# Side-chain replacements in a minibinder against CheY

The target was the chemotaxis protein CheY from Microbacterium.

Target sequence: MEGLRLAWAPAPASRDGRRAVAWGLIRDLLRAEAVAEVRLTNPCPQCGGPHGPVRVEDAAWRAGVTYAGRFAVVGVVPGVGGGFAIDAEPLHDTVREAAGGVPGGVRRWVRVEAALKAVGTGLRIDAASVALEESADGAHWFADVPGVATTVHGVDLDGPPGILLSAAVVDTVVDTMVDTASMSAR

Starting binder sequence: HKINKSTPEEYAELNVLYEMMNPADQALYDRLKALLDNQKKMTPEQVKETFAQLWMLKQKIKRLFPD

This is the structural model for those sequences.
Amino acid sequence: MEGLRLAWAPAPASRDGRRAVAWGLIRDLLRAEAVAEVRLTNPCPQCGGPHGPVRVEDAAWRAGVTYAGRFAVVGVVPGVGGGFAIDAEPLHDTVREAAGGVPGGVRRWVRVEAALKAVGTGLRIDAASVALEESADGAHWFADVPGVATTVHGVDLDGPPGILLSAAVVDTVVDTMVDTASMSAR
Amino acid sequence: HKINKSTPEEYAELNVLYEMMNPADQALYDRLKALLDNQKKMTPEQVKETFAQLWMLKQKIKRLFPD
């Protein structure tokens, strides 16, 4: 996933406080990539209120946030259109373990959650229905989400200690997002 | 609560987002916590199912409020 930048920091136990930490990290990453004015919004796709996925306005960057293990974890990746997301879970989680784990293990769970966030399906897709395929080198993975024509591309990432982290991108062209529009649709 | 001392962040996510939950999800969370406060009165299968419901609630709420 070319141009991906990551950051994380300890986050307070409040919703507004942890978002402030996450958005500060996103601004720092984008300013380091020479984005002069970083404008962030989070409109909910269902109601329009300020609790949806983070968006970078007026720049060719996508951003994602996830919280795990007392950390705010953020990622930014170049591009417009499609979707981008990250997801994280603690390697050890007493609730998940006491529940008997998750189908396919926690790594699969994090990959699938990142993929579903990137496509933006919300609660409509059963995680068990997502087909995953690893690359031969194990460096990245692919997801086929029911009802989504475009293959999701993903990568497993090193995160904070004891945290599993994955990122996912959905583009309309496997290797290029720039010509998605008016040409190939016809 | 003893089960949360080593990994308090599992409950912390739901506590952080509690006020955003609809009333039915809040009531479910309150019920699940009350059951776990008395978990030594439950069978192992009942405890496992209660934690499974708590896990699924956490995932639902995380998906609804990704900010």

All structures and changes in binding described here were predicted by computation, not measured.

Step 1. The starting binder received Asn4Val and Glu13Asp. Asn4, in a loop, had no stable contact, while Glu13, in helix 1, formed a salt bridge with target Arg18. Predicted affinity rose, and this design became the reference, the basis for subsequent replacements. Asp13 kept the bridge and Val4 grazed target Thr94 and Ala98; either could have contributed.

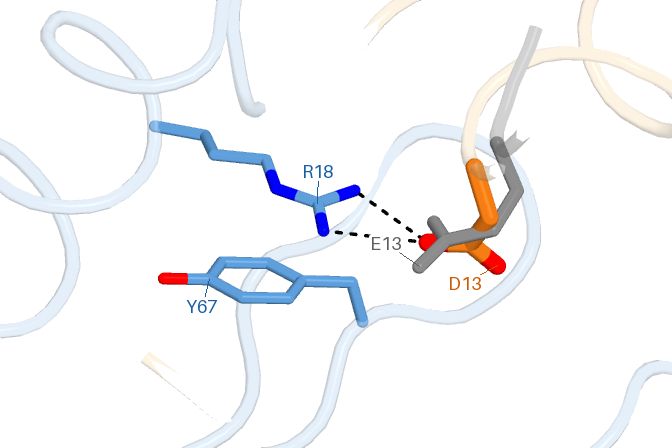
Glu13Asp beside target Arg18 and Tyr67, with the old side chain gray, the new one orange and target residues blue. Throughout, dashed lines are the polar contacts of just the one model drawn; the description keeps to bonds found in a majority of the models.

Step 2. Phe51Val and Arg63Ile in helix 3 accompanied Phe65Leu in the terminal loop. On the target, Phe51 had covered Val95, Ala98 and Ala99, Arg63 had paired with Glu113, and Phe65 had rested against His51. Predicted binding was greatly reduced. Val51 reached only Val95, Ile63 met target Leu116 and Lys117, and Leu65 skimmed His51. Reduced nonpolar coverage and the missing salt bridge were plausible causes.

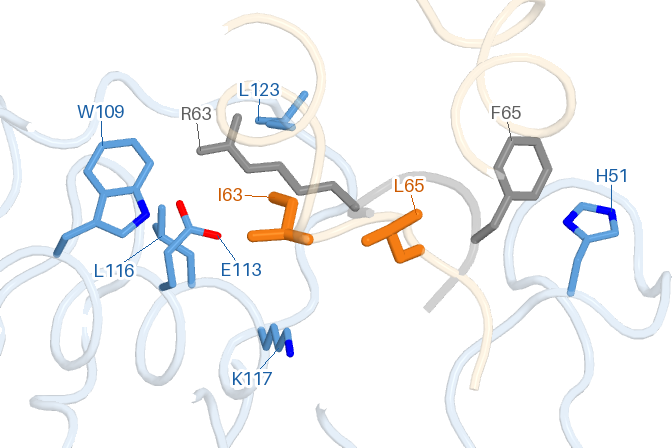
Arg63Ile and Phe65Leu with target His51, Glu113, Leu116 and Lys117.

Step 3. Lys58His and Gln59Phe altered helix 3, where Lys58 had bridged to target Asp93 and Gln59 had lain against target Trp109. Predicted affinity fell. Phe59 still met Trp109 and added target Glu113, but His58 only brushed target Glu89. Histidine, shorter and mostly neutral, probably could not replace lysine's ion pair.

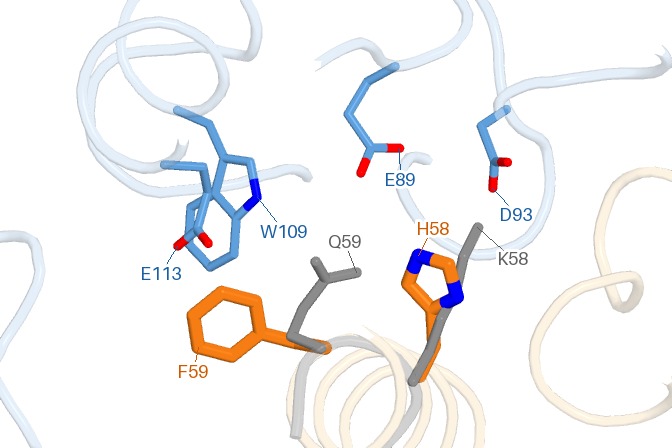
Lys58His and Gln59Phe with target Glu89, Asp93, Trp109 and Glu113.

Step 4. Glu9Lys reversed a helix 1 charge that had paired with target Arg70, and Lys48Arg changed a helix 3 residue touching target Ala99. The pair was predicted to diminish binding. Arg48 preserved its contact whereas Lys9 found no lasting partner, making the positive charge near Arg70 the likelier cause.

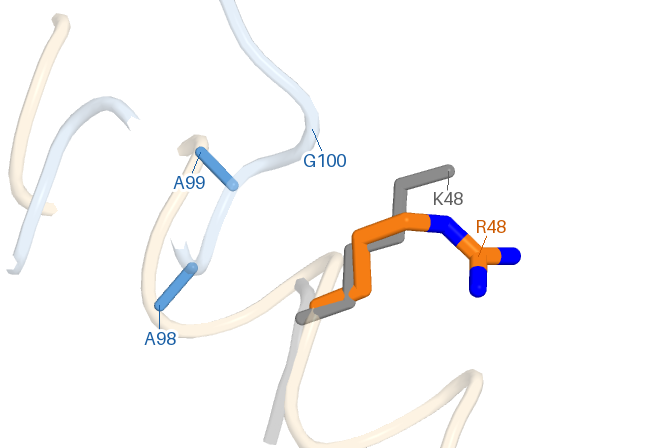
Lys48Arg beside target Ala98, Ala99 and Gly100.

Step 5. Ala52Arg and Lys62Arg were made in helix 3, where Ala52 had grazed target Ala99 and Lys62 had bridged to target Glu89. Predicted binding was essentially unchanged, and the reference stood. Arg52 remained peripheral. Arg62 kept the bridge, added another to target Asp87, and hydrogen-bonded to target Thr66 and the Tyr67 and Ala88 backbones. The contacts did not explain why this brought no gain.

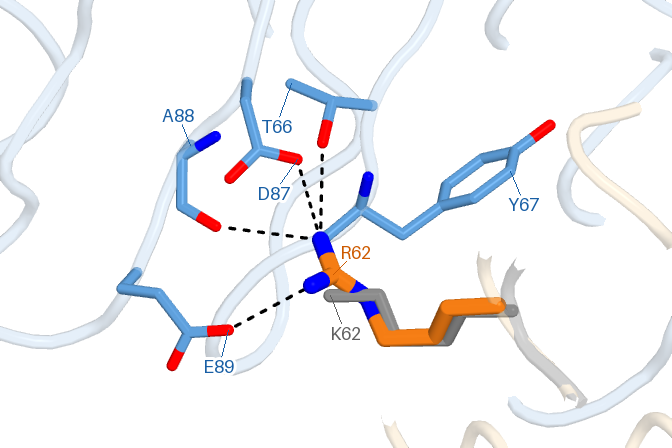
Lys62Arg among target Thr66, Tyr67, Asp87, Ala88 and Glu89.

Step 6. Tyr11Thr and Asp13Asn in helix 1 were combined with Leu54Met in helix 3. Tyr11 had leaned on target Val95, which Leu54 scarcely reached, and Asp13 had paired with target Arg18. Predicted binding was improved, making this the new reference. Thr11 made no stable contact, Met54 settled against Val95, and Asn13 hydrogen-bonded to the target's Gly69 backbone. Binder Gln59 and Arg63 gained hydrogen bonds to target Trp109 and the Ile125 backbone, respectively, so helix 3 may have sat better overall.

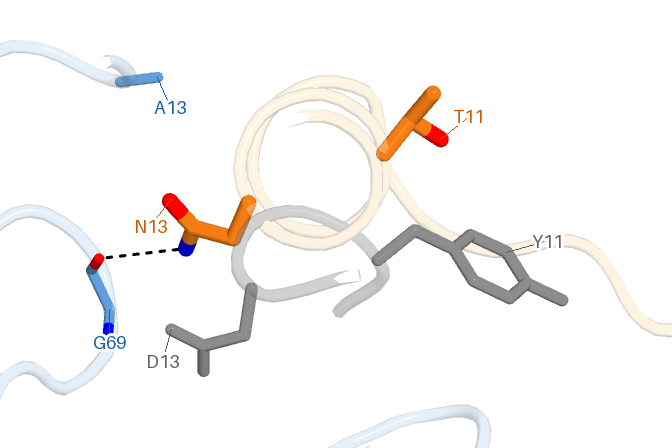
Asp13Asn and Tyr11Thr with target Ala13 and Gly69, the old binder overlaid on the new pose.

Step 7. Asn13Glu, Val16Ile and Met54Leu came together. On the target, Asn13 had bonded to Gly69, Val16 in helix 1 had touched Ala13, Ser14 and Arg15, and Met54 had met Val95. Predicted affinity held level, and the reference was kept. Glu13 lost the backbone bond, Ile16 added target Arg18, and Leu54 retained Val95. Neither Asn13 nor Met54 therefore seemed indispensable.

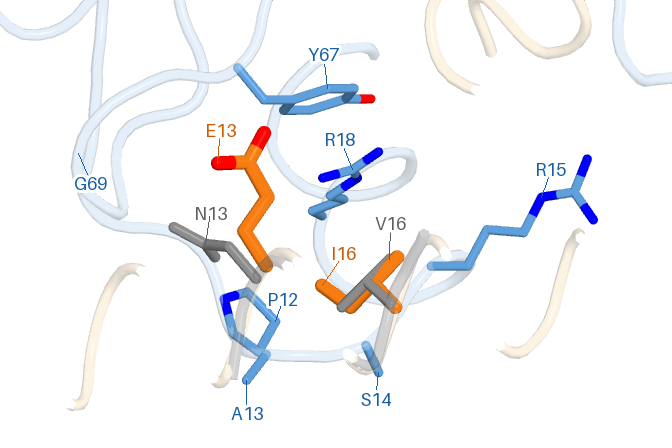
Val16Ile and Asn13Glu with target Ala13, Ser14, Arg15, Arg18 and Gly69.

Step 8. The replacements were Glu9Lys, Glu10Arg and Arg63Pro. Glu9 had touched target Gly69 and Arg70, its neighbor Glu10 had hydrogen-bonded to target Thr94, and Arg63 had engaged target Glu113, Leu123 and Ile125. Predicted affinity fell sharply. None of the new residues held a contact. Losing attachments on two helices probably explained this, and proline may also have distorted helix 3.

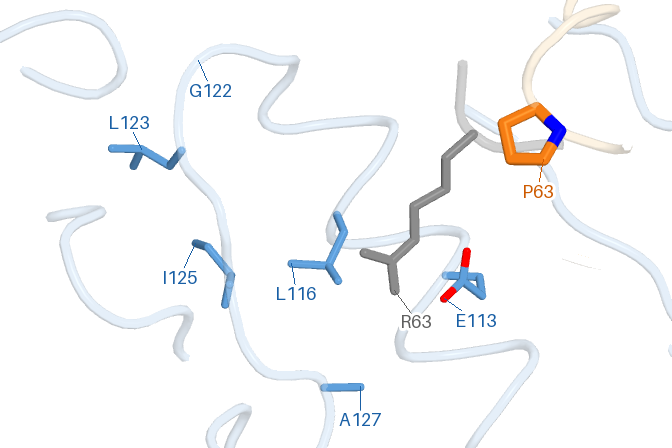
Arg63Pro with target Glu113, Leu123 and Ile125.

Step 9. Glu9Asp, Ala52Gly and Met54Leu changed residues lying, respectively, against target Gly69 and Arg70, at the edge of Ala99, and on Val95. Predicted binding was about the same, and none was carried forward. Asp9 formed a salt bridge with Arg70, and the other two kept their contacts. Either acidic side chain apparently suited position 9.

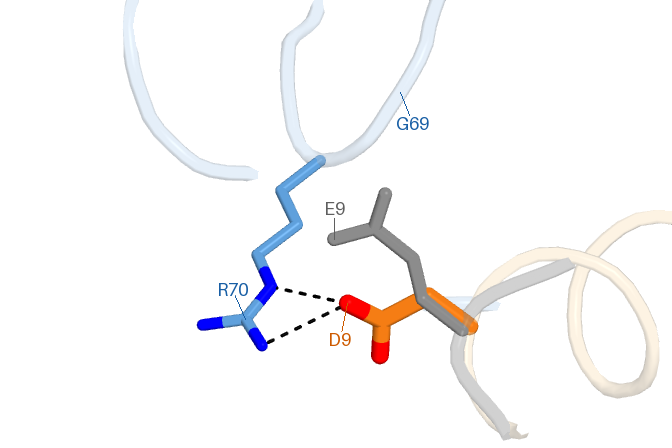
Glu9Asp beside target Gly69 and Arg70.

Step 10. Lys5Glu, Val16Leu and Phe65Val were introduced. Lys5, in a loop, had skimmed target Thr94, Val16 had covered target Ala13 through Arg15, and Phe65 had met target His51. Predicted affinity hardly moved, leaving the reference in place. Glu5 stayed marginal, Leu16 traded Ala13 for target Arg18, and Val65 left His51. The aromatic ring at position 65 appeared dispensable.

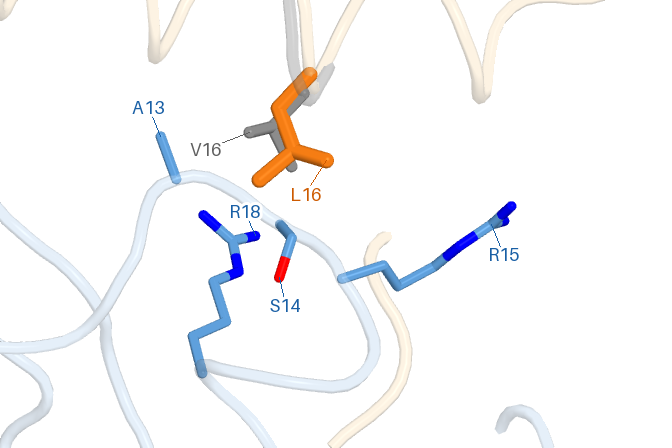
Val16Leu with target Ala13, Ser14, Arg15 and Arg18.

Step 11. Lys48Ile was joined by the loop replacements Phe65Asn and Pro66Met. The old target partners were Ala99 for Lys48, His51 for Phe65, and Gly52 and Pro53 for Pro66. Predicted binding was effectively unchanged, as was the reference. Ile48 kept Ala99, Asn65 hydrogen-bonded to target Arg15, and Met66 lay against target Pro53 and Lys117. These positions seemed able to exchange one modest contact for another.

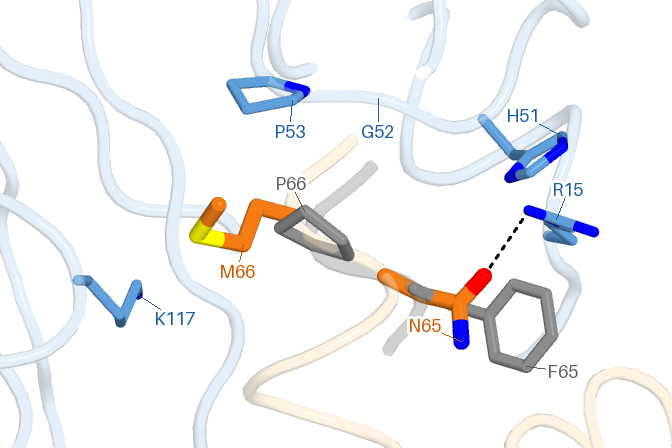
Pro66Met and Phe65Asn with target Arg15, His51, Gly52, Pro53 and Lys117.

Step 12. Glu10Leu and Ala12Gly altered helix 1. Glu10, although near the like-charged target Asp93, had hydrogen-bonded to the side chain and backbone of target Thr94; Ala12 had only brushed target Ala13. The pair was predicted to diminish binding severely. Leu10 met target Val95 instead, while binder Glu9 and Asn13 lost their contacts with the target's Gly69–Arg70 loop. The Thr94 bonds may have positioned helix 1, though glycine could also have loosened it.

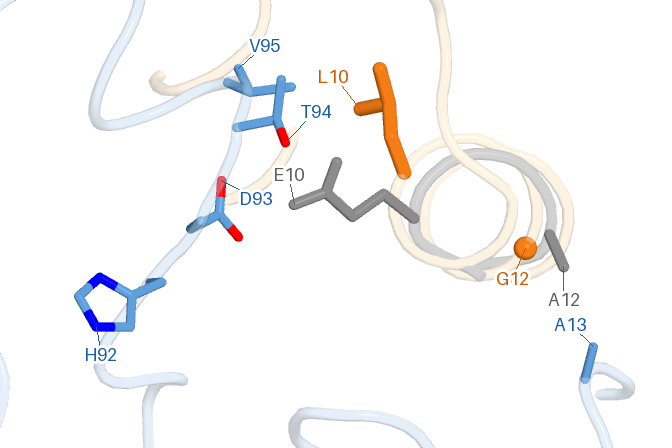
Glu10Leu and Ala12Gly with target Ala13, Asp93, Thr94 and Val95.

Step 13. Met20Arg, Lys62Tyr and Arg63Lys were tested together. Met20, in helix 1, had rested on target Arg15, while Lys62 and Arg63 had bridged to target Glu89 and Glu113. Predicted affinity fell steeply. The binder could not be placed reliably, so its new contacts were unknown. Repulsion from Arg15 and disrupted salt bridges were only possibilities.

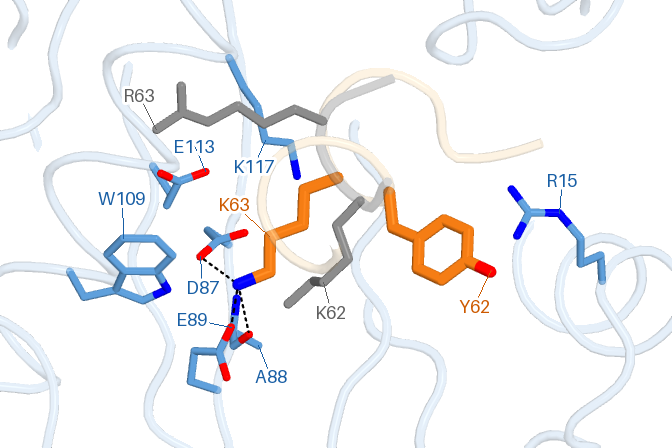
Arg63Lys and Lys62Tyr with target Asp87, Glu89, Trp109 and Glu113.

Step 14. Lys62Trp, Pro66Lys and Asp67Trp remodelled the binder's C-terminal end. Lys62 had paired with target Glu89, Pro66 had touched target Gly52 and Pro53, and Asp67 had bridged to target Arg15 and Arg19. Predicted binding was reduced. On the target, Trp62 met Tyr67, Lys66 paired with Asp87 and Glu89, and Trp67 lay against Gly52, Pro53 and Lys117. Since Glu89 still had a partner, losing the arginine bridges was perhaps the greater cost.

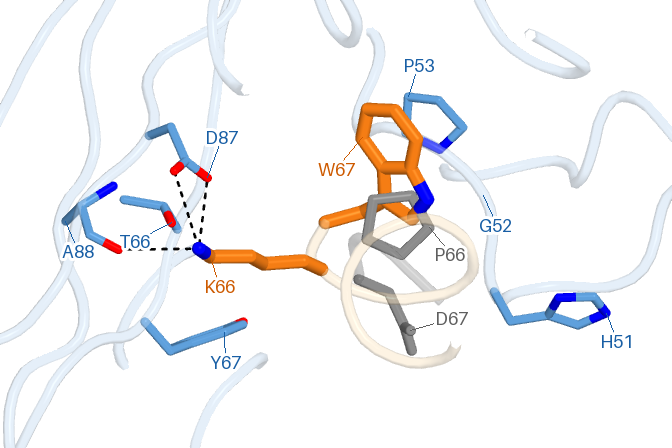
Asp67Trp and Pro66Lys with target His51, Gly52, Pro53, Asp87 and Ala88.

Step 15. Ala12Met, Phe51Val and Lys58Asn replaced residues that had, respectively, grazed target Ala13, covered target Val95, Ala98 and Ala99, and paired with target Asp93. A large fall in predicted affinity followed. Met12 made only glancing contacts, Val51 lost Val95, and Asn58 had no stable partner. As in steps 2 and 3, a smaller residue at 51 or a lost charge at 58 was the likely liability.

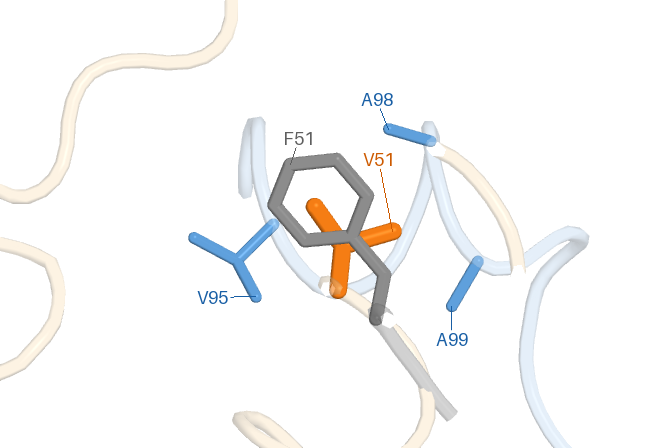
Phe51Val beside target Val95, Ala98 and Ala99.

Step 16. Val16Ile was paired with Gln59His. Val16 had touched target Ala13 through Arg15, and Gln59 had hydrogen-bonded to target Trp109. With predicted binding about unchanged, the reference remained. Ile16 again added target Arg18, while His59 stayed against Trp109 and bonded to target Glu89, plausibly an even exchange of hydrogen bonds.

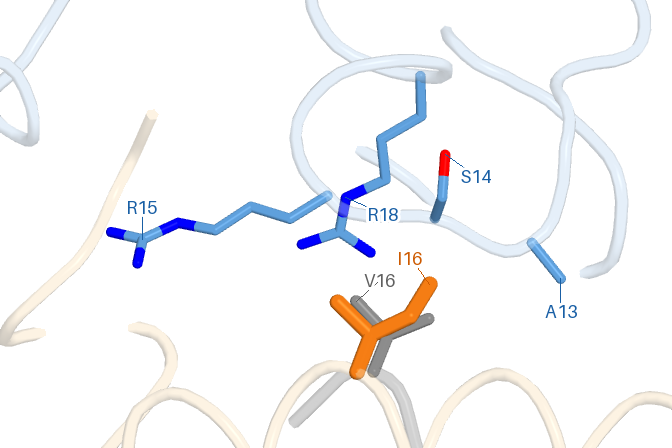
Val16Ile with target Ala13, Ser14, Arg15 and Arg18.

Step 17. Met54Arg and Arg63Leu changed helix 3, where Met54 had met target Val95 and Arg63 had engaged target Glu113, Leu123 and Ile125. Predicted binding was strongly reduced. The binder shifted, with Arg54 still on Val95 and Leu63 against target Leu116, Lys117, Gly122 and Leu123. Nonpolar packing apparently could not replace the polar bonds of Arg63, although a charge against Val95 may also have hurt.

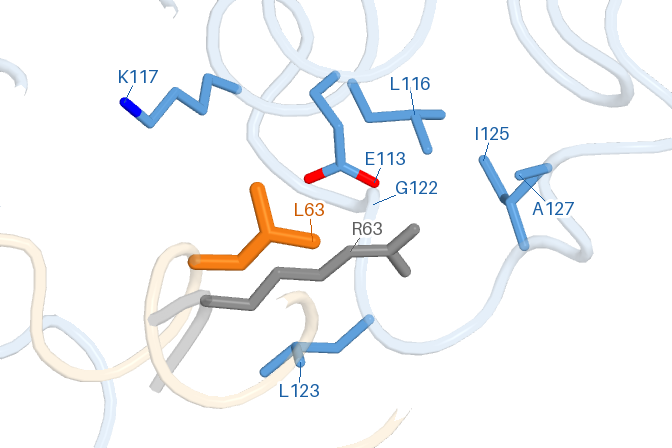
Arg63Leu among target Glu113, Leu116, Lys117, Gly122, Leu123 and Ile125.

Step 18. Pro44Glu, Gln59Glu and Phe65Asn were combined. Pro44, in helix 3, had no lasting contact, Gln59 had bonded to target Trp109, and Phe65 had touched target His51. Predicted affinity stayed level, and the reference was retained. Glu44 remained free and Asn65 again bonded to target Arg15. Glu59 kept the Trp109 bond, which perhaps made its closeness to target Glu89 and Glu113 tolerable.

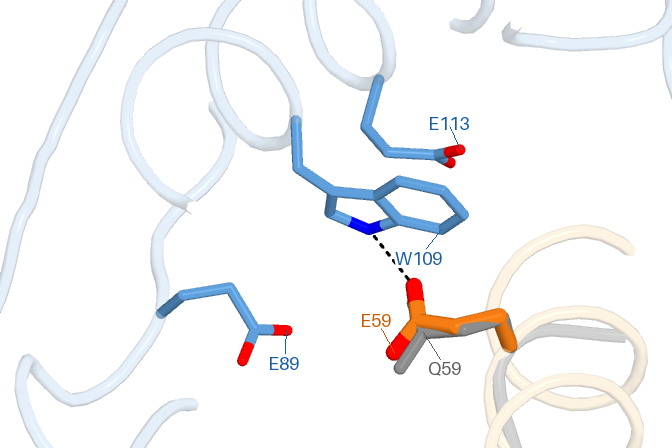
Gln59Glu with target Glu89, Trp109 and Glu113.

The best design overall came from step 6. It differed from the start by Asn4Val, Tyr11Thr, Glu13Asn and Leu54Met, and combined much higher predicted affinity with a confidently modelled interface.

Final sequence: HKIVKSTPEETANLNVLYEMMNPADQALYDRLKALLDNQKKMTPEQVKETFAQMWMLKQKIKRLFPD

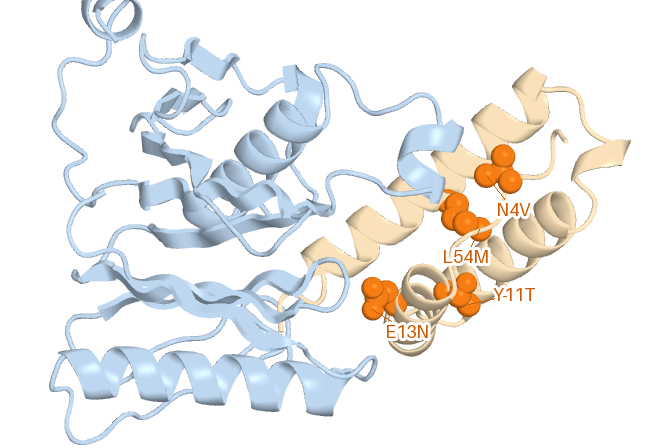
The final complex, with the target pale blue, the binder pale orange and side chains differing from the start as orange spheres.

The predictions favored a binder with a nonpolar center flanked by complementary charges, although no replacement was tested alone. In helix 3, this meant a large hydrophobic Phe51 over target Val95, Ala98 and Ala99, with methionine or leucine at 54. Trp55, never varied, lay against target Val95, Arg96, Val102 and Trp109. Lys58, lysine or arginine at 62, and Arg63 matched target Asp93, Glu89 and Glu113. Elsewhere, the favored residues were an acid at 9 near target Arg70, Glu10 bonded to target Thr94, and Asp67 paired with target Arg15 and Arg19.

Binder positions 16, 52 and 65 tolerated several side chains, as did 59 among polar residues. The predictions disfavored every design that replaced Arg63, Glu10 or Lys58, shrank Phe51, put lysine at 9, or placed an aromatic residue at 62 or 67.